A leucine on a helix, flanked by other nonpolar side chains and a few acidic ones, sits at the heart of this site on a bacterial HPt domain-containing protein. The binder facing it is a 118-residue nanobody. Every structure and outcome here is a computed prediction, and none comes from an experiment.

Target: MNFKESAENLGLEEDEYLELIDLFVEVGKTDLDKLQSGIDDENAEEVAKAAHSLKGASGNLGLMEFFQIAKKIEEKGRNGQLEGTAEATRALKERLKAVAEFSRSA

Starting nanobody: QVQLQESGGGLVQAGGSLRLSCAGSGRISDDDYMAWFRQAPGKEREFVSSIDWSDGSTVYRDSVKGRFTIARDNAANAVYLQMNSLKPEDTAVYYCAAINLASPTGYWGQGTQVTVSS

Modelled complex:
């Protein structure tokens, strides 16, 4: 992850970018909880909806590994195919932790 | 573009309560989060709470859960932070923000000082 480069690509100061990342991390935790609940309840519509939110925000912030995983979960949810989504959701949780750690480690 | 103005800060004893208000001029989009951040002297600005402008769903920093409540009033174009059981560690300048993660963009108020004495 290169937050300085990502901020420059968006035309933002690094501090402004980090403020958006802080919100993304906090909202992302809630979206990941919704995603996990959808998987636990076998509710493919909720899986797709939560993954869509994570995909959109991460893509716009240039978090491309996060974006690609969320996109795959969204596609699986839209197709009603939840096999493998629990593992992918765990990967997103680890990526979100990594994003949070980089934003704090300045 | 939206302009934000915070109010309601002040001095309060530990255990007390304050209610912060954030008034917006201009449109707050259905795609926006309204959020409170705070910054203590010598520290980085940190997230406190957010509310999704469209559906009202809320997020809280763990250290304020159960003590702080964010609320919106879409008709008044306003967001509030009810702060109960205040601790000296809550001492900070509190900022209101309108944040769109899709654009992405952020607009910020000027901040209101909250000081909690023990």
């Amino acid at each position: 992850m290169n937050f300085k480069e990502s901020a420059e690509n968006l035309g933002l100061e690094e501090d402004e970018y980090l403020e958006l990342i802080d919100l993304f991390v906090e909202v992302g935790k809630t979206d990941l909880d919704k995603l996990q609940s959808g998987i636990d309840d076998e509710n493919a519509e909720e899986v797709a909806k939560a993954a869509h939110s994570l995909k959109g925000a991460s893509g716009n912030l240039g978090l491309m590994e996060f974006f690609q995983i969320a996109k795959k979960i969204e596609e699986k949810g839209r197709n009603g195919q939840l096999e493998g989504t629990a593992e992918a959701t765990r990967a997103l949780k680890e990526r979100l932790k990594a994003v949070a750690e980089f934003s704090r480690s300045a | 573009q939206v302009q934000l103005q915070e109010s309601g800060g002040g001095l309060v004893q530990a255990g007390g309560s304050l209610r912060l208000s954030c008034a917006g001029s201009g449109r707050i989009s259905d795609d926006d989060y309204m959020a409170w951040f705070r910054q203590a002297p010598g520290k980085e600005r940190e997230f406190v709470s957010s509310i999704d402008w469209s559906d009202g769903s809320t997020v809280y920093r763990d250290s304020v859960k159960g003590r702080f409540t964010i609320a919106r009033d879409n008709a008044a174009n306003a967001v509030y932070l009810q702060m109960n059981s205040l601790k000296p560690e809550d001492t900070a300048v509190y900022y209101c923000a309108a944040i769109n993660l899709a654009s992405p963009t952020g607009y910020w108020g000027q901040g209101t000082q909250v000081t909690v004495s023990s």

Numbering runs sequentially along each chain, without an antibody scheme. That leucine is target L23, touched at the outset by the binder's CDR1 and CDR3 loops and its framework. Nearby, binder R45 forms a salt bridge with target E19. Each step makes one or more swaps in the template, meaning the best design so far.

## Step 1: V59T/I99Y

Q: Binder V59 in CDR2 rests against target E26, and I99 in CDR3 against target L20 and L23. What does V59T/I99Y do?

A: The modelled interface deteriorates. No reliable pose emerges, and the effects of the two swaps cannot be separated.

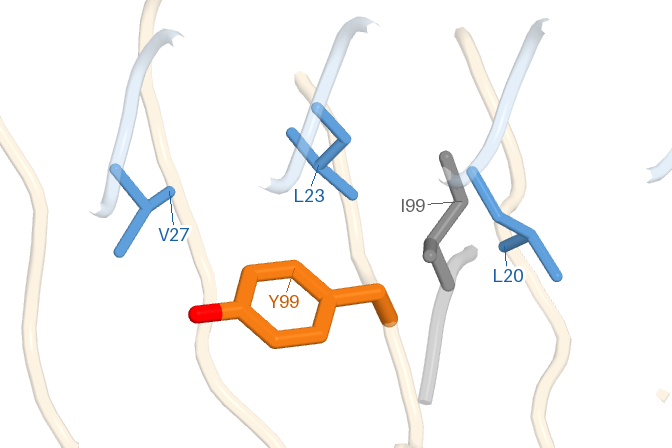
I99Y beside target L20, L23 and V27, with the old side chain gray, the new one orange and target residues blue. These views use one predicted model apiece and draw its polar contacts as dashes; the description keeps to bonds found in a majority of the models.

## Step 2: L101Y

Q: In CDR3, binder L101 touches target L23 and A57. How does the aromatic swap L101Y fare?

A: The modelled interface deteriorates sharply, leaving the binder's placement uncertain. Tyrosine may be too large for the space leucine occupies.

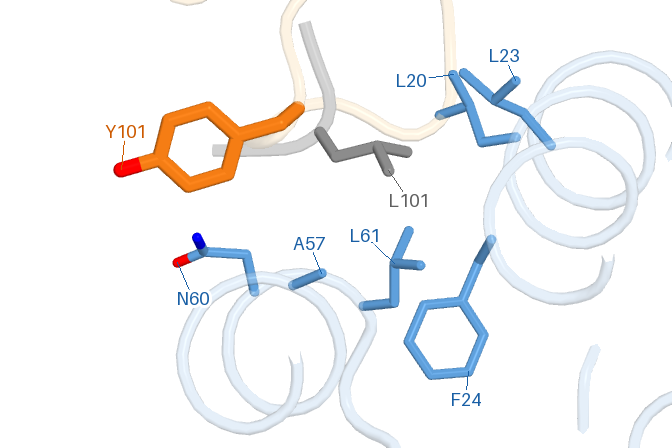
L101Y laid onto the template's pose, near target L23, F24 and A57.

## Step 3: S50T

Q: Binder S50 in CDR2 only grazes target L23 and V27. What comes of adding a methyl group with S50T?

A: The modelled interface holds about level, so the template keeps serine. Threonine does settle against target L23, apparently to little benefit.

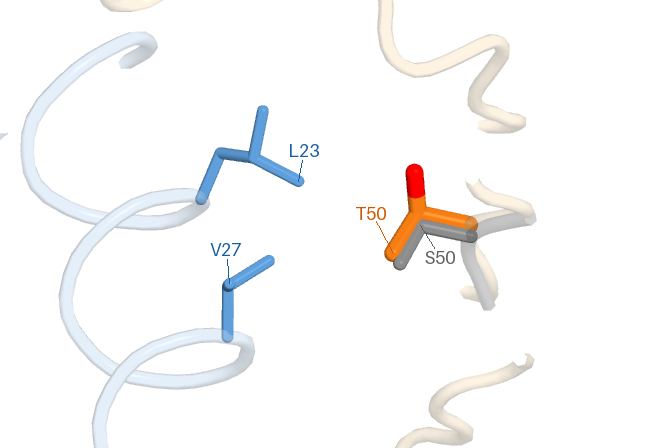
S50T with target L23 and V27.

## Step 4: Y33R

Q: Binder Y33 in CDR1 lies against target L23 and V27. What happens with Y33R?

A: This swap makes the modelled interface deteriorate, with no dependable pose. A charged side chain is probably a poor partner for these nonpolar residues.

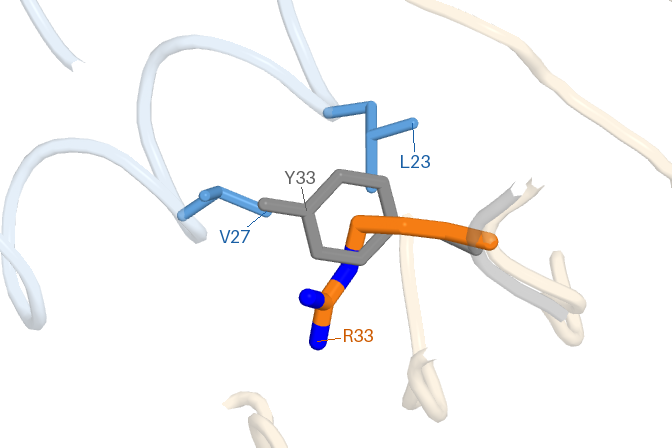
Y33R facing target L23 and V27.

## Step 5: I99M

Q: Binder I99 contacts target L20 and L23. What if I99M replaces it with an unbranched side chain?

A: The modelled interface improves greatly, and I99M enters the template. Methionine keeps both leucine contacts and also reaches target E19, while binder L101 gains a backbone hydrogen bond to target N60. A longer, flexible nonpolar chain may let CDR3 settle more comfortably.

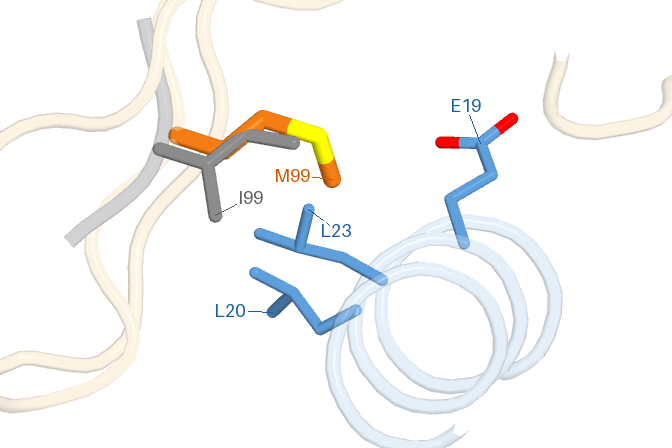
I99M with target E19, L20 and L23.

## Step 6: M99Y

Q: Binder M99 now spans target E19, L20 and L23. How does a ring compare, in M99Y?

A: The modelled interface deteriorates steeply, and the binder cannot be placed with confidence. Tyrosine's rigid bulk probably fits poorly here, which may also have mattered in step 1.

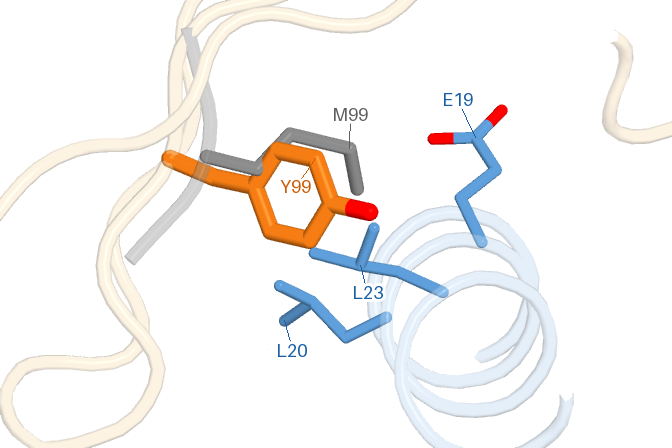
M99Y laid onto the template's pose, beside target E19, L20 and L23.

## Step 7: L101D

Q: In this template, binder L101 touches target L20, L23, F24 and A57, with a backbone hydrogen bond to N60. What does L101D bring?

A: The modelled interface deteriorates severely, and no trustworthy pose remains. The likely cost is burying a negative charge among nonpolar side chains.

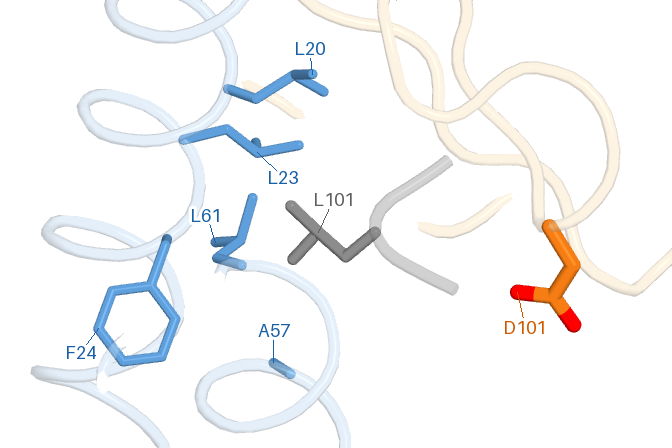
L101D laid onto the template's pose, among target L20, L23, F24 and A57.

## Step 8: V59L

Q: Binder V59 leans on target E26 and V27. What is the effect of one more carbon, in V59L?

A: The modelled interface deteriorates by a wide margin, and the pose becomes uncertain. Leucine reaches farther and branches later than valine, so it may crowd the target helix.

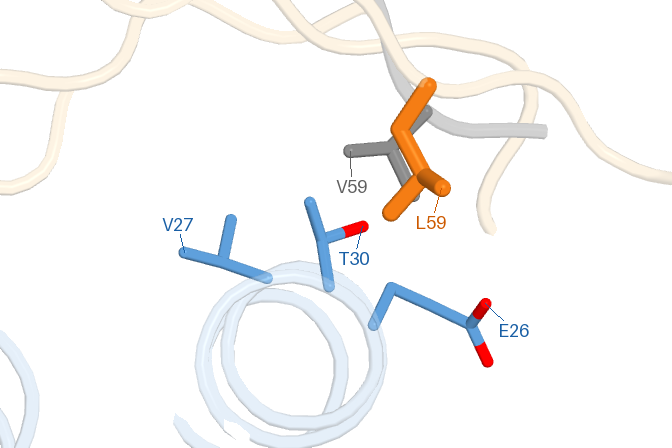
V59L near target E26, V27 and T30.

## Step 9: S50F/V59L

Q: Binder S50 brushes target L23 and V27, while V59 meets target E26 and V27. How does S50F/V59L turn out?

A: Again the modelled interface deteriorates heavily, without a reliable pose. Phenylalanine fails to rescue V59L, though its own effect is unknown.

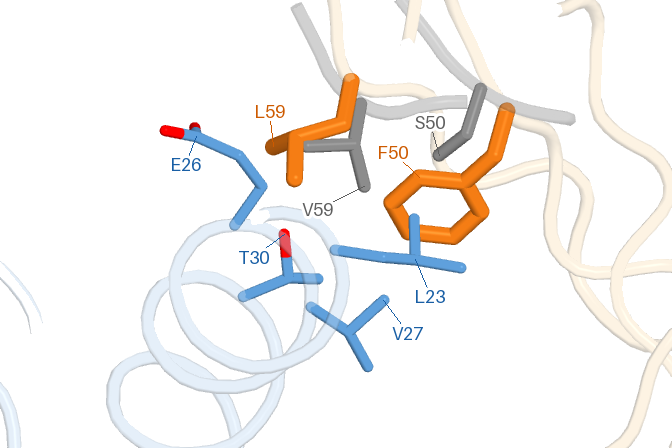
S50F/V59L with target L23, E26, V27 and T30.

## Step 10: A102S/P104V

Q: In CDR3, binder A102 makes a backbone hydrogen bond to target N60, and P104 touches target L10 and L61. What follows from A102S/P104V?

A: The modelled interface improves, and both swaps join the template. Serine keeps the backbone bond, valine lies against target N60 instead of the leucines, and binder L101 loses touch with target L20. These contacts do not readily explain the gain, and neither swap can take sole credit.

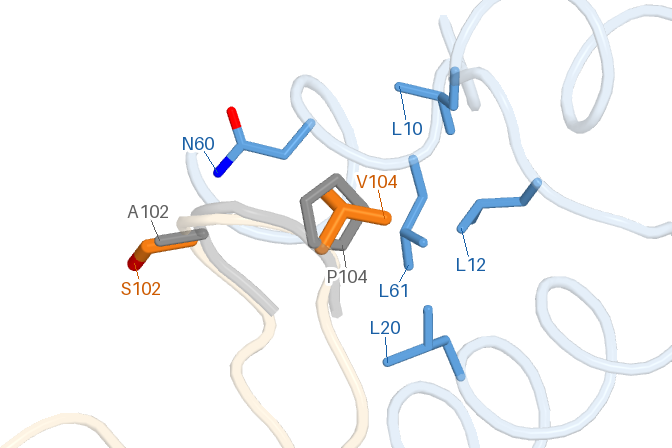
A102S/P104V near target L10, N60 and L61.

## Step 11: Y33L/S102L

Q: Binder Y33 covers target L23 and V27, and S102 has its backbone bond to target N60. What about leucine at both, Y33L/S102L?

A: The modelled interface deteriorates greatly. Binder L33 touches target L23 but not V27, while L102 keeps the bond and reaches target G56. Binder F47 adds contacts with target D22 and L23, as does binder V59 with target V27. Losing the ring may hurt, but so might extra bulk at 102.

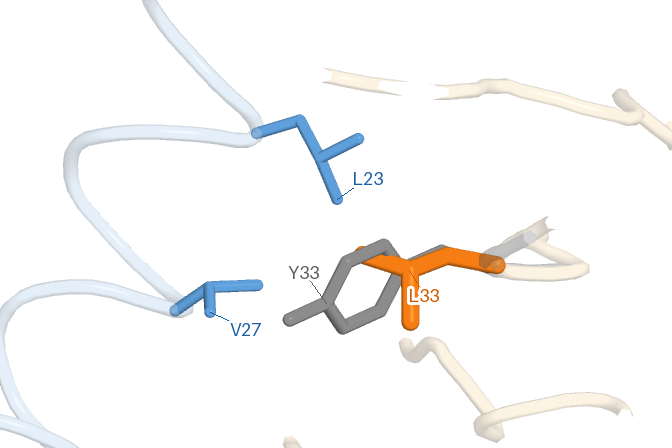
Y33L beside target L23 and V27.

## Step 12: M99I/V104P

Q: Binder M99 meets target E19, L20 and L23, and V104 meets target N60. What happens when M99I/V104P restores their starting residues?

A: The modelled interface deteriorates sharply. Proline touches target L10, L20 and L61, but isoleucine reaches only L23, and binder L101 loses target F24. Given step 5, removing methionine probably accounts for some of the drop.

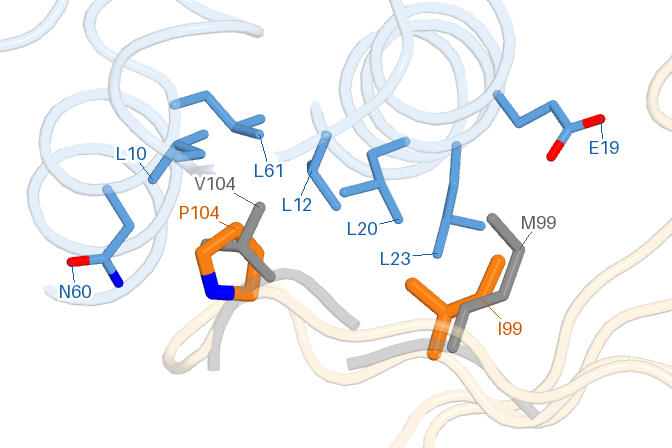
M99I/V104P with target L10, E19, L20, L23, N60 and L61.

## Step 13: G106S

Q: Binder G106 in CDR3 has no lasting contact with the target. What does G106S change?

A: The modelled interface improves, and the template takes on G106S. Serine makes no lasting contact either, but binder F37 now touches target D22, and binder V59 touches target V27. The effect seems indirect, perhaps because replacing a flexible glycine steadies the loop.

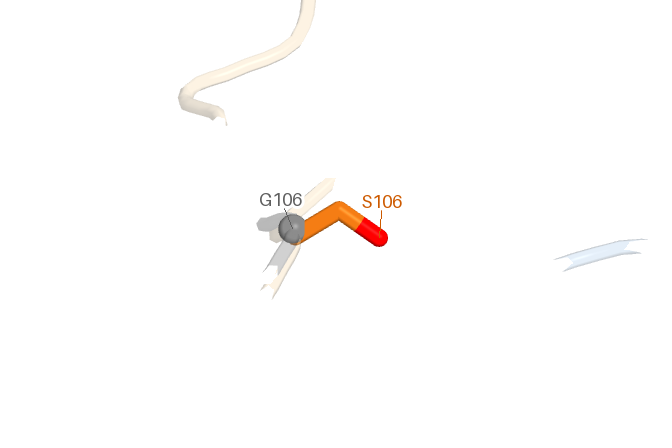
G106S, with no target residue near enough to draw.

## Step 14: Y33S

Q: Binder Y33 still lies across target L23 and V27. How does the smaller side chain of Y33S perform?

A: Here the modelled interface deteriorates. Serine keeps target L23 but loses V27, although binder L101 picks up target L20. The ring probably covers this nonpolar patch more fully.

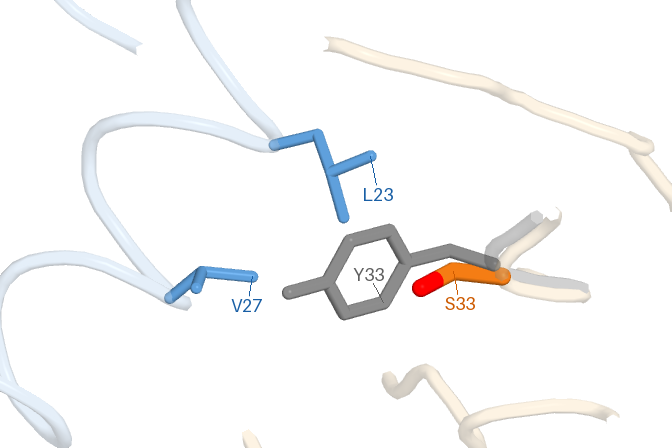
Y33S next to target L23 and V27.

## Step 15: L101I

Q: Binder L101 touches target L23 and A57 and has a backbone bond to N60. What does its isomer do, in L101I?

A: With isoleucine, the modelled interface deteriorates. It adds contacts with target F24 and L61, and binder V104 reaches target L12, but positions 101 and 102 both lose their bonds to target N60. Branching next to the backbone may shift the loop, costing more than the extra packing repays.

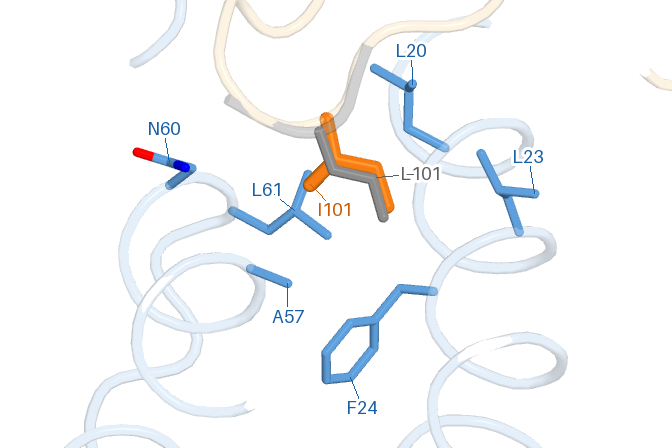
L101I among target L23, F24, A57, N60 and L61.

## Step 16: Y33F/S102P

Q: Binder Y33 rests on target L23 and V27, and S102 has a backbone bond to target N60. Where does Y33F/S102P lead?

A: The modelled interface deteriorates steeply. Both new residues keep those contacts and binder V104 gains target L10, but binder L101 loses its bond to target N60. Proline may distort the loop, though the missing tyrosine hydroxyl could also matter.

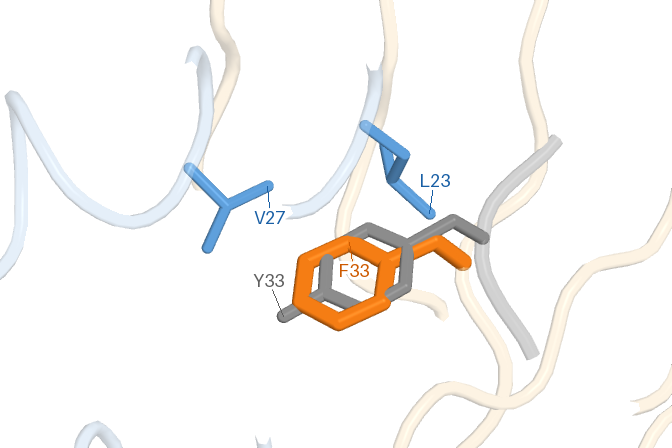
Y33F against target L23 and V27.

## What this target wants

The best design carries I99M/A102S/P104V/G106S. Its modelled interface improves greatly on the start and is predicted with confidence.

Final nanobody: QVQLQESGGGLVQAGGSLRLSCAGSGRISDDDYMAWFRQAPGKEREFVSSIDWSDGSTVYRDSVKGRFTIARDNAANAVYLQMNSLKPEDTAVYYCAAMNLSSVTSYWGQGTQVTVSS

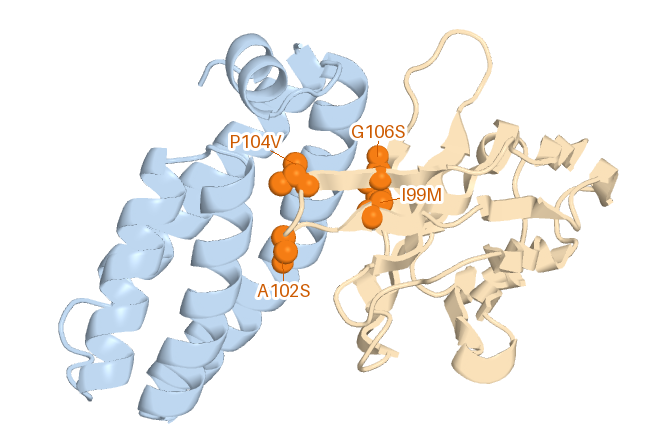
The final complex, with the target pale blue, the binder pale orange and side chains that differ from the start as orange spheres.

The predictions favor well-fitted nonpolar cover around target L23. At binder position 99, flexible methionine does better than isoleucine or tyrosine. At 101, leucine beats its isomer, a ring and an acid. Tyrosine at 33 spans target L23 and V27, and compact valine at 59 suits target E26 and V27.

They also favor a CDR3 that keeps backbone hydrogen bonds from binder positions 101 and 102 to target N60. Binder S102 and V104 help as a pair, and S106 appears to help indirectly. In the binder's framework, R45 pairs with target E19, while F37, F47 and W108 lie along the same helix, though no swap tests them.

The models discourage charge at binder positions 33 and 101, a tiny residue at 33, tyrosine at 99 or 101, and leucine at 59. Extra contacts alone are a poor guide, especially when they come at the expense of the bonds to target N60.